The target was small ribosomal subunit protein eS17 from an unclassified Candidatus Bathyarchaeota.

Target sequence: MGKSRRIKTKRLAHEVLEKHPDRFTTDFEENKTLLEEILLNSTKRLRNKIAGYITSFMNTRERRIA

Starting antibody Fv, numbered sequentially along each chain: VH: QVQLVQSGAEVKKPGSSVKVSCKASGGTFNNYFFSWVRQAPGQGLEWMGGILPSFGITNYAQKFQGRVTITADESTSTAYMELSSLRSEDTAVYYCARRLLSRSKSDRALSVWGQGTLVTVSS VL: AIRMTQSPSSVSASVGDRVTITCRASQGIGDNVAWYQQKPGRAPKLLISTGNRLQSGVPSRFSGGGSGRGFTLTISSLQLEDFATYYCQQESPGSGTFGQGTKVEIK

Computed backbone of the complex, before any changes:
């Protein structure tokens, strides 16, 4: 994924996290399922990219507060 | 305690519009998908459409496309449904209902319902 | 859009009877079916989600079955308070098609 696409993916992922601060987990499949509803008319490719980013973010955050 | 409280009954003339409100309490407003379901006298339940407030994403049943507008206001925790070009067959009880966004593909049932709003369209 | 077809449209039954209501989807939907009970003048009440998951506070005489395209709601021993109209609903993102309803009446 190019830098411009990664920046857009990162920006959208953080907007989603801000609007749903207590819904996402460290489980990729759960996060992907949430995004089906949150980004209802989005492509599967976009949802997978955002789910991957959010899952990695949640894993990193969990380690820091643990 | 989760509650959905709807606006009061309305009597409308054909050709006019009605806007029904649904004020939610309990939980984070953005985490819920809100649906509007109507029921004409003696008839079954008819899904009209719904909204996820966080991004304003709406989905409408084909039958109501072009006549229904569903909106949400996060600051007041209120969802709205507006139906235009009213006809006598639009006389019904209009329900709002909500469900939590699901982490599972199979957990998407409407768990909380408002009390219903009777809209009477008389000629 | 997915159509949900319920049968029968009504059933006359006595207290203690076993009642089975069926719902058929126009295409495969896995276990994405909910069942609701509605009494006159009241909002629908969720009984079962995910085809067979009984909601908190719902009596165990209610059970859900089926998958794919064919689904059932069963009341094992009908009680007086169970005379109502029952609806199936397809569970999906951003949509919620209902069956036409089944009225359970006292015989």
């Amino acid at each position: 994924m190019g830098k411009s696409r990664r920046i857009k993916t990162k920006r959208l992922a953080h907007e989603v996290l801000e609007k749903h601060p207590d819904r996402f987990t460290t489980d990729f499949e759960e996060n992907k399922t949430l995004l089906e509803e949150i980004l209802l008319n989005s492509t599967k490719r976009l949802r997978n990219k955002i789910a991957g980013y959010i899952t990695s973010f949640m894993n990193t955050r969990e380690r820091r507060i643990a | 305690q989760v509650q959905l409280v709807q606006s009061g009954a309305e009597v409308k003339k054909p050709g006019s519009s009605v806007k029904v409100s649904c004020k939610a309490s309990g939980g984070t407003f953005n985490n819920y998908f809100f649906s509007w379901v109507r029921q004409a006298p003696g008839q079954g339940l008819e899904w009209m459409g719904g909204i996820l407030p966080s991004f304003g994403i709406t989905n409408y049943a084909q039958k109501f496309q072009g006549r229904v507008t569903i909106t949400a206001d996060e600051s007041t925790s209120t969802a709205y449904m507006e139906l235009s070009s009213l006809r006598s067959e639009d006389t019904a009880v209009y329900y709002c209902a909500r469900r939590l966004l699901s982490r599972s593909k199979s957990d998407r049932a409407l768990s909380v319902w408002g009390q219903g709003t009777l809209v009477t369209v008389s000629s | 859009a997915i159509r949900m077809t319920q049968s029968p449209s009504s059933v006359s039954a006595s207290v203690g009877d076993r009642v089975t209501i069926t719902c058929r989807a126009s295409q495969g939907i896995g276990d994405n079916v909910a069942w609701y009970q509605q009494k006159p003048g009241r909002a629908p009440k969720l009984l079962i989600s995910t085809g067979n998951r009984l909601q908190s506070g719902v009596p165990s005489r209610f059970s859900g079955g089926g998958s794919g395209r064919g689904f059932t709601l069963t009341i094992s021993s009908l009680q007086l308070e169970d005379f109502a109209t029952y609806y199936c609903q397809q569970e999906s993102p951003g949509s919620g098609t209902f069956g036409q309803g089944t009225k359970v009446e006292i015989k």

All structures and outcomes were computed rather than measured, with each effect judged by comparing predicted interfaces.

## Candidate 1

Heavy L101, in CDR-H3, packed against target E37 and I38 and made a backbone hydrogen bond to target R23. Taken on its own, L101F appeared to strongly disfavor predicted binding. No reliable pose emerged, perhaps because a rigid ring did not fit where leucine had.

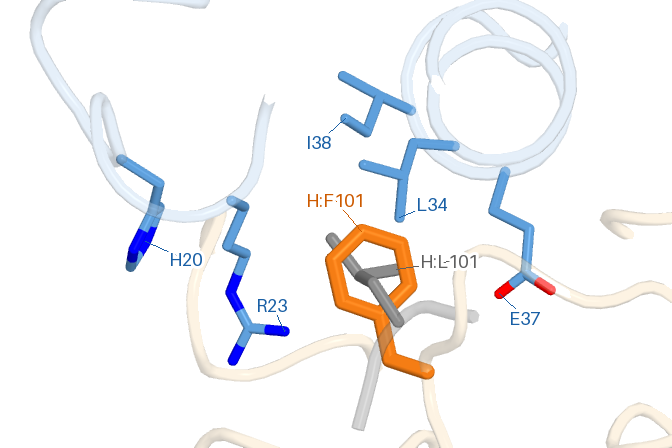
Heavy L101F near target R23, E37 and I38, with the old side chain gray, the new one orange and target residues blue. The close-ups each come from a single predicted structure, whose polar contacts are dashed; some don't hold up in repeat predictions, and the text doesn't count them.

## Candidate 2

Heavy F55L changed a CDR-H2 ring lying against target E15, V16, K19 and I38. Heavy L100R and S102V changed residues that respectively packed on target R23 and bonded through the backbone to target E37. Relative to the running best, predicted affinity fell sharply, and the placement was uncertain. Lost aromatic surface or repulsion from R23 may have contributed, but neither was isolated.

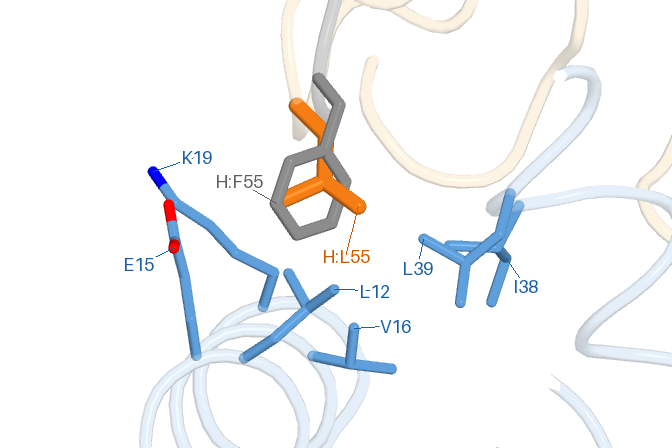
Heavy F55L beside target E15, V16, K19 and I38.

## Candidate 3

Heavy S54L, I57P and L101M came together. S54 had packed against and hydrogen-bonded to target K19 and H20, while I57 had rested on target L40. This variant was predicted to be a worse binder than the running best. L54 lacked the hydrogen bond to H20, and P57 lost L40. Flexible M101 kept leucine's contacts and added target H20 and L34, so the CDR-H2 losses plausibly outweighed that gain.

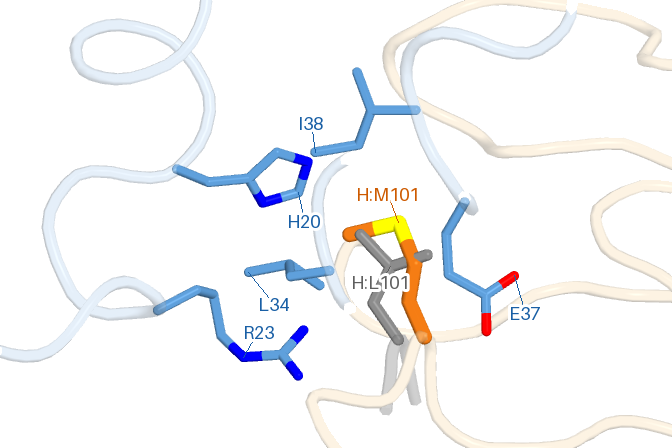
Heavy L101M among target H20, R23, L34, E37 and I38.

## Candidate 4

Heavy N30Y, L100W and R103S altered the loops around target H20 and R23. N30 had made a backbone hydrogen bond to H20. R103, despite the like charge, had bonded to the R23 backbone and packed along target R23, T25, E30 and L34. The variant showed much poorer predicted binding, without a dependable pose. Serine probably could not span that surface, though the two added rings could also have been responsible.

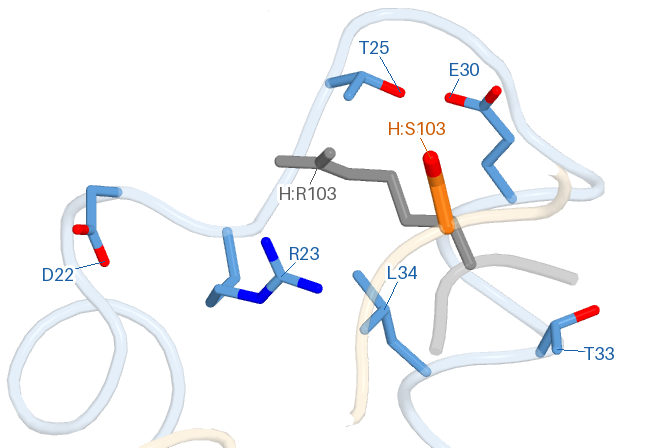
Heavy R103S, laid onto the earlier pose, near target R23, T25, E30 and L34.

## Candidate 5

Light P93, in CDR-L3, only grazed target E37 and L40. P93L rendered the binder neither more nor less potent in the prediction. Leucine packed against target E36, E37 and L40, but this peripheral contact apparently added little, and it was not kept.

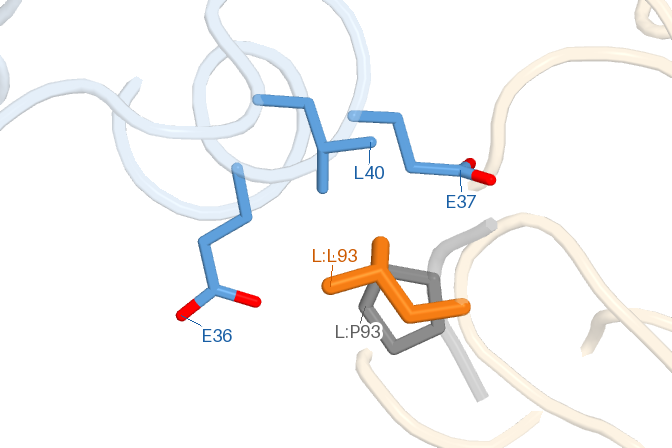
Light P93L beside target E36, E37 and L40.

## Candidate 6

Heavy R108 formed salt bridges with target E36 and E37. By itself, R108Y appeared to weigh heavily against predicted binding. The complex could not be modelled with confidence. A neutral ring was probably a poor replacement for a flexible cation beside these glutamates.

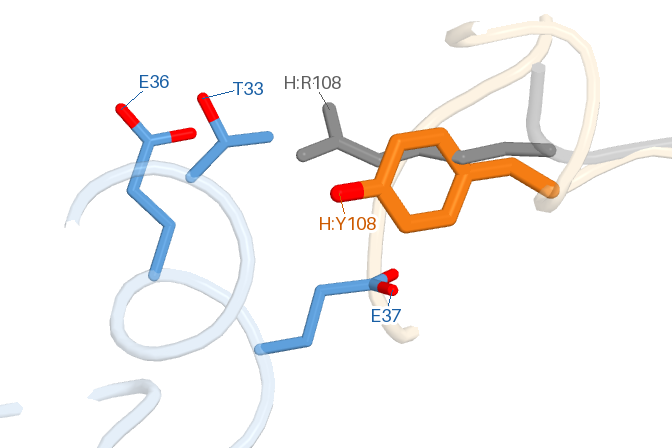
Heavy R108Y, laid onto the earlier pose, near target T33, E36 and E37.

## Candidate 7

Heavy N31D was combined with L100F and R108D. N31, in CDR-H1, had hydrogen-bonded to target H20 and D22 and, like L100, packed on target R23. Predicted affinity was lower than for the running best. D31 traded the D22 bond for a salt bridge with R23, F100 stayed on R23, and D108 lost contact. Removing the arginine's salt bridges likely hurt. A pose survived, however, so lost charge alone may not explain the R108Y result.

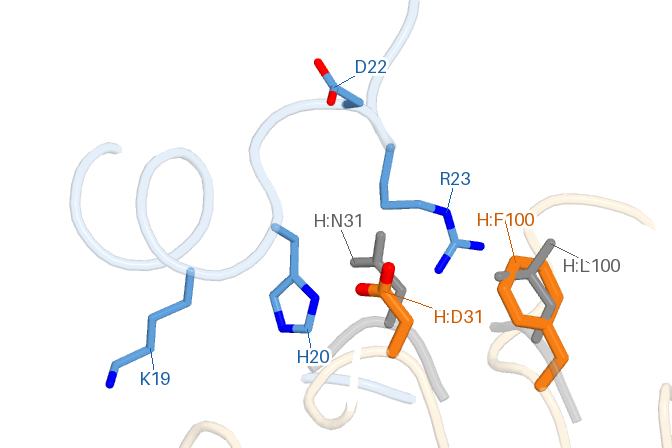
Heavy N31D and L100F near target H20, D22 and R23.

## Candidate 8

Heavy R99Q, L101Q and S104G all lay in CDR-H3. R99 had formed a salt bridge with target E37, L101 had packed on target E37 and I38, and S104 had brushed target T33. The variant was modelled as a far worse binder than the running best, with no trustworthy pose. The glutamines plausibly cost both charge pairing and hydrophobic packing.

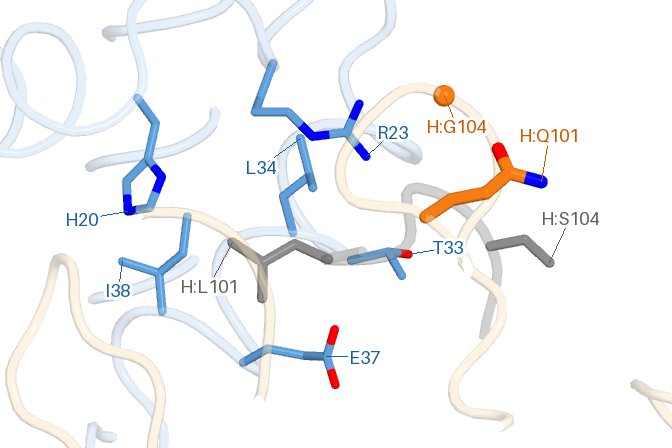
Heavy L101Q and S104G, laid onto the earlier pose, near target T33, L34, E37 and I38.

## Candidate 9

Heavy L101K came with heavy N59S and light P93G, which replaced residues at the fringe of target L40. The variant showed far poorer predicted binding and no settled placement. A charge in leucine's partly hydrophobic site near target I38 and R23 was the likeliest cause, though it was not tested alone.

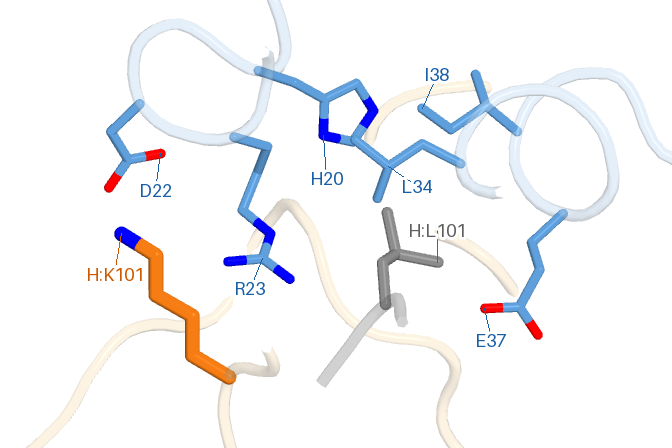
Heavy L101K, laid onto the earlier pose, near target R23, L34, E37 and I38.

## Candidate 10

Heavy F55Y, L100V and R108I changed residues facing, respectively, the target's V16 patch, R23 and the E36/E37 pair. Together they rendered the binder much less potent in the prediction, leaving no credible pose. Isoleucine could not form salt bridges, which may account for this, so the effect of tyrosine's hydroxyl remained unknown.

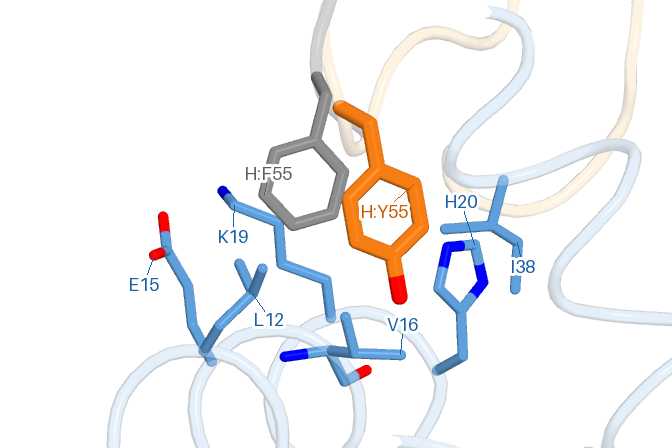
Heavy F55Y, laid onto the earlier pose, near target E15, V16, K19 and I38.

## Candidate 11

Heavy F33, in CDR-H1, had no stable contact with the target. Taken on its own, F33I appeared to favor predicted binding, and it became the running best. Isoleucine packed against target E37. The smaller, branched side chain may have let the neighboring loops settle better.

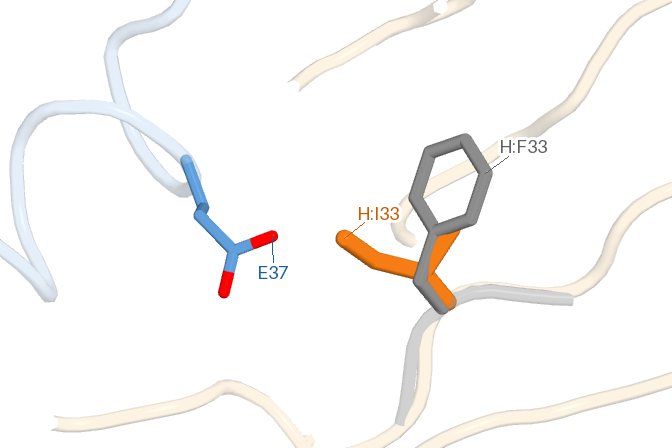
Heavy F33I beside target E37.

## Candidate 12

Light G94 lay just within reach of target L40. With G94E, predicted affinity was neither raised nor lowered relative to the running best. Glutamate packed on L40, while heavy R108 lost its salt bridge to target E36. These effects may have offset each other, and the substitution was dropped.

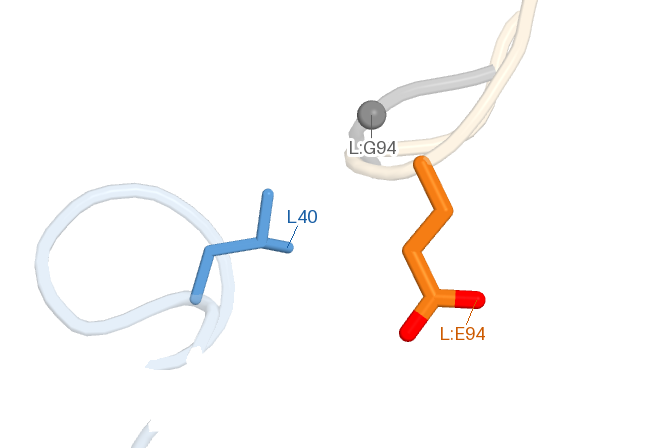
Light G94E beside target L40.

## Candidate 13

Heavy N30S, L100D and S102A were tried together. N30 by then only skimmed target K19 and H20, L100 packed on target R23, and the S102 backbone bonded to target E37. The variant was predicted to bind far worse than the running best. A102 kept its bond, but D100 left R23 and barely reached E37, and heavy K105 lost a salt bridge to target E36. An acid near the target's glutamates may have unsettled CDR-H3.

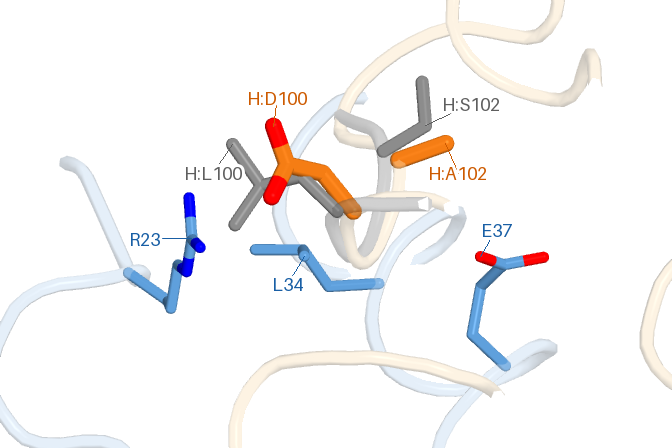
Heavy S102A and L100D near target R23, L34 and E37.

## Candidate 14

Heavy L52I, R99E and L101Y all faced target E37 or I38. L52 had packed on I38, R99 had paired with E37, and L101 had touched both. The variant showed much poorer predicted binding, and its pose was unresolved. Charge reversal beside E37 and another ring at heavy 101 were both plausible causes.

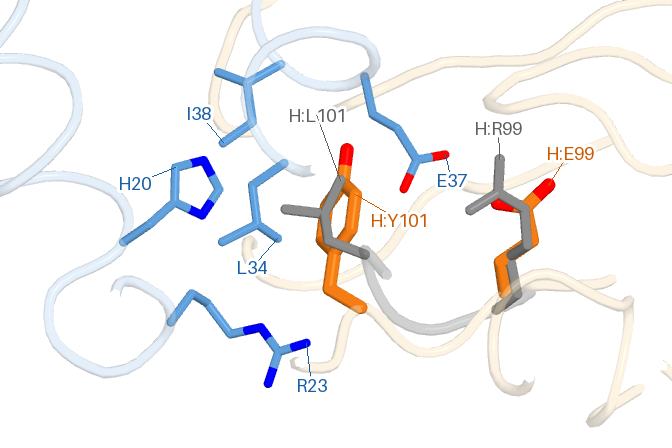
Heavy L101Y and R99E, laid onto the earlier pose, near target R23, E37 and I38.

## Candidate 15

Heavy N30S, L100F and S102G revisited the positions near target H20, R23 and E37, respectively. They rendered the binder less potent in the prediction. F100 still packed on R23, but G102 lost the backbone bond to E37, and heavy N31 lost its contacts with target H20, D22 and R23. A new salt bridge from heavy R103 to target E30 apparently did not compensate.

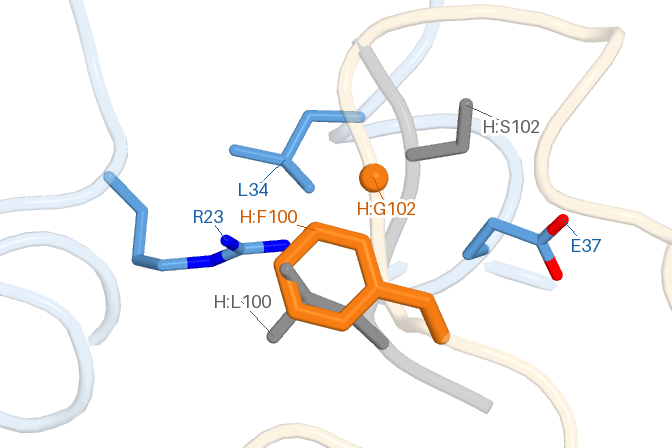
Heavy S102G and L100F near target R23, L34 and E37.

## Candidate 16

Heavy S54T, I57T and S111D were combined. S54 had packed on target K19 and H20 and hydrogen-bonded to H20, I57 had touched target L40, and S111 had made no lasting contact. Taken together, they appeared to favor predicted binding, and all were carried forward. Both threonines preserved those contacts, D111 stayed off the target, and heavy R108 lost its bridge to target E36. The contacts did not explain the gain, and no substitution could be credited alone.

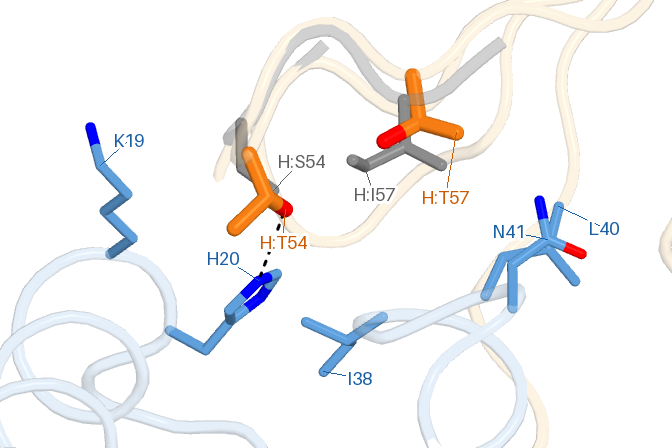
Heavy S54T and I57T near target K19, H20, I38 and L40.

## What the predictions favor

The best design carried heavy F33I, S54T, I57T and S111D. It was predicted to bind better than the start, with a moderately confident interface.

Final sequence: VH: QVQLVQSGAEVKKPGSSVKVSCKASGGTFNNYIFSWVRQAPGQGLEWMGGILPTFGTTNYAQKFQGRVTITADESTSTAYMELSSLRSEDTAVYYCARRLLSRSKSDRALDVWGQGTLVTVSS VL: AIRMTQSPSSVSASVGDRVTITCRASQGIGDNVAWYQQKPGRAPKLLISTGNRLQSGVPSRFSGGGSGRGFTLTISSLQLEDFATYYCQQESPGSGTFGQGTKVEIK

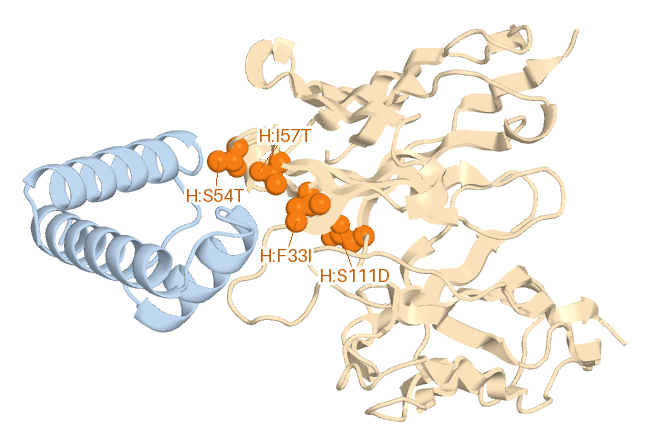
The final complex, with the target pale blue, the binder pale orange and side chains differing from the start as orange spheres.

The predictions favored a heavy-chain interface with cations facing the target's acidic helix: R99 and R108 paired with target E37, and K105 with target E36. They also favored leucine at heavy 101 against target E37 and I38, and isoleucine over phenylalanine at heavy 33, although its E37 contact did not persist in the final model.

Around target K19 to R23, the best design kept hydrogen-bonding side chains at heavy 31 and 54, with heavy L100 and the long R103 lying on R23. Heavy F55 covered the target's L12 to K19 helix face, L52 met target I38, and T57 met target L40. Evidence for these positions came only from contacts and combined substitutions.

The clearest things to avoid were phenylalanine at heavy 101 and tyrosine at heavy 108, each strongly disfavored alone. Polar or charged residues at heavy 101, acids at heavy 99, 100 or 108, and glycine at heavy 102 appeared only in combinations predicted to bind worse. Extra light-chain packing near target L40 brought no predicted benefit.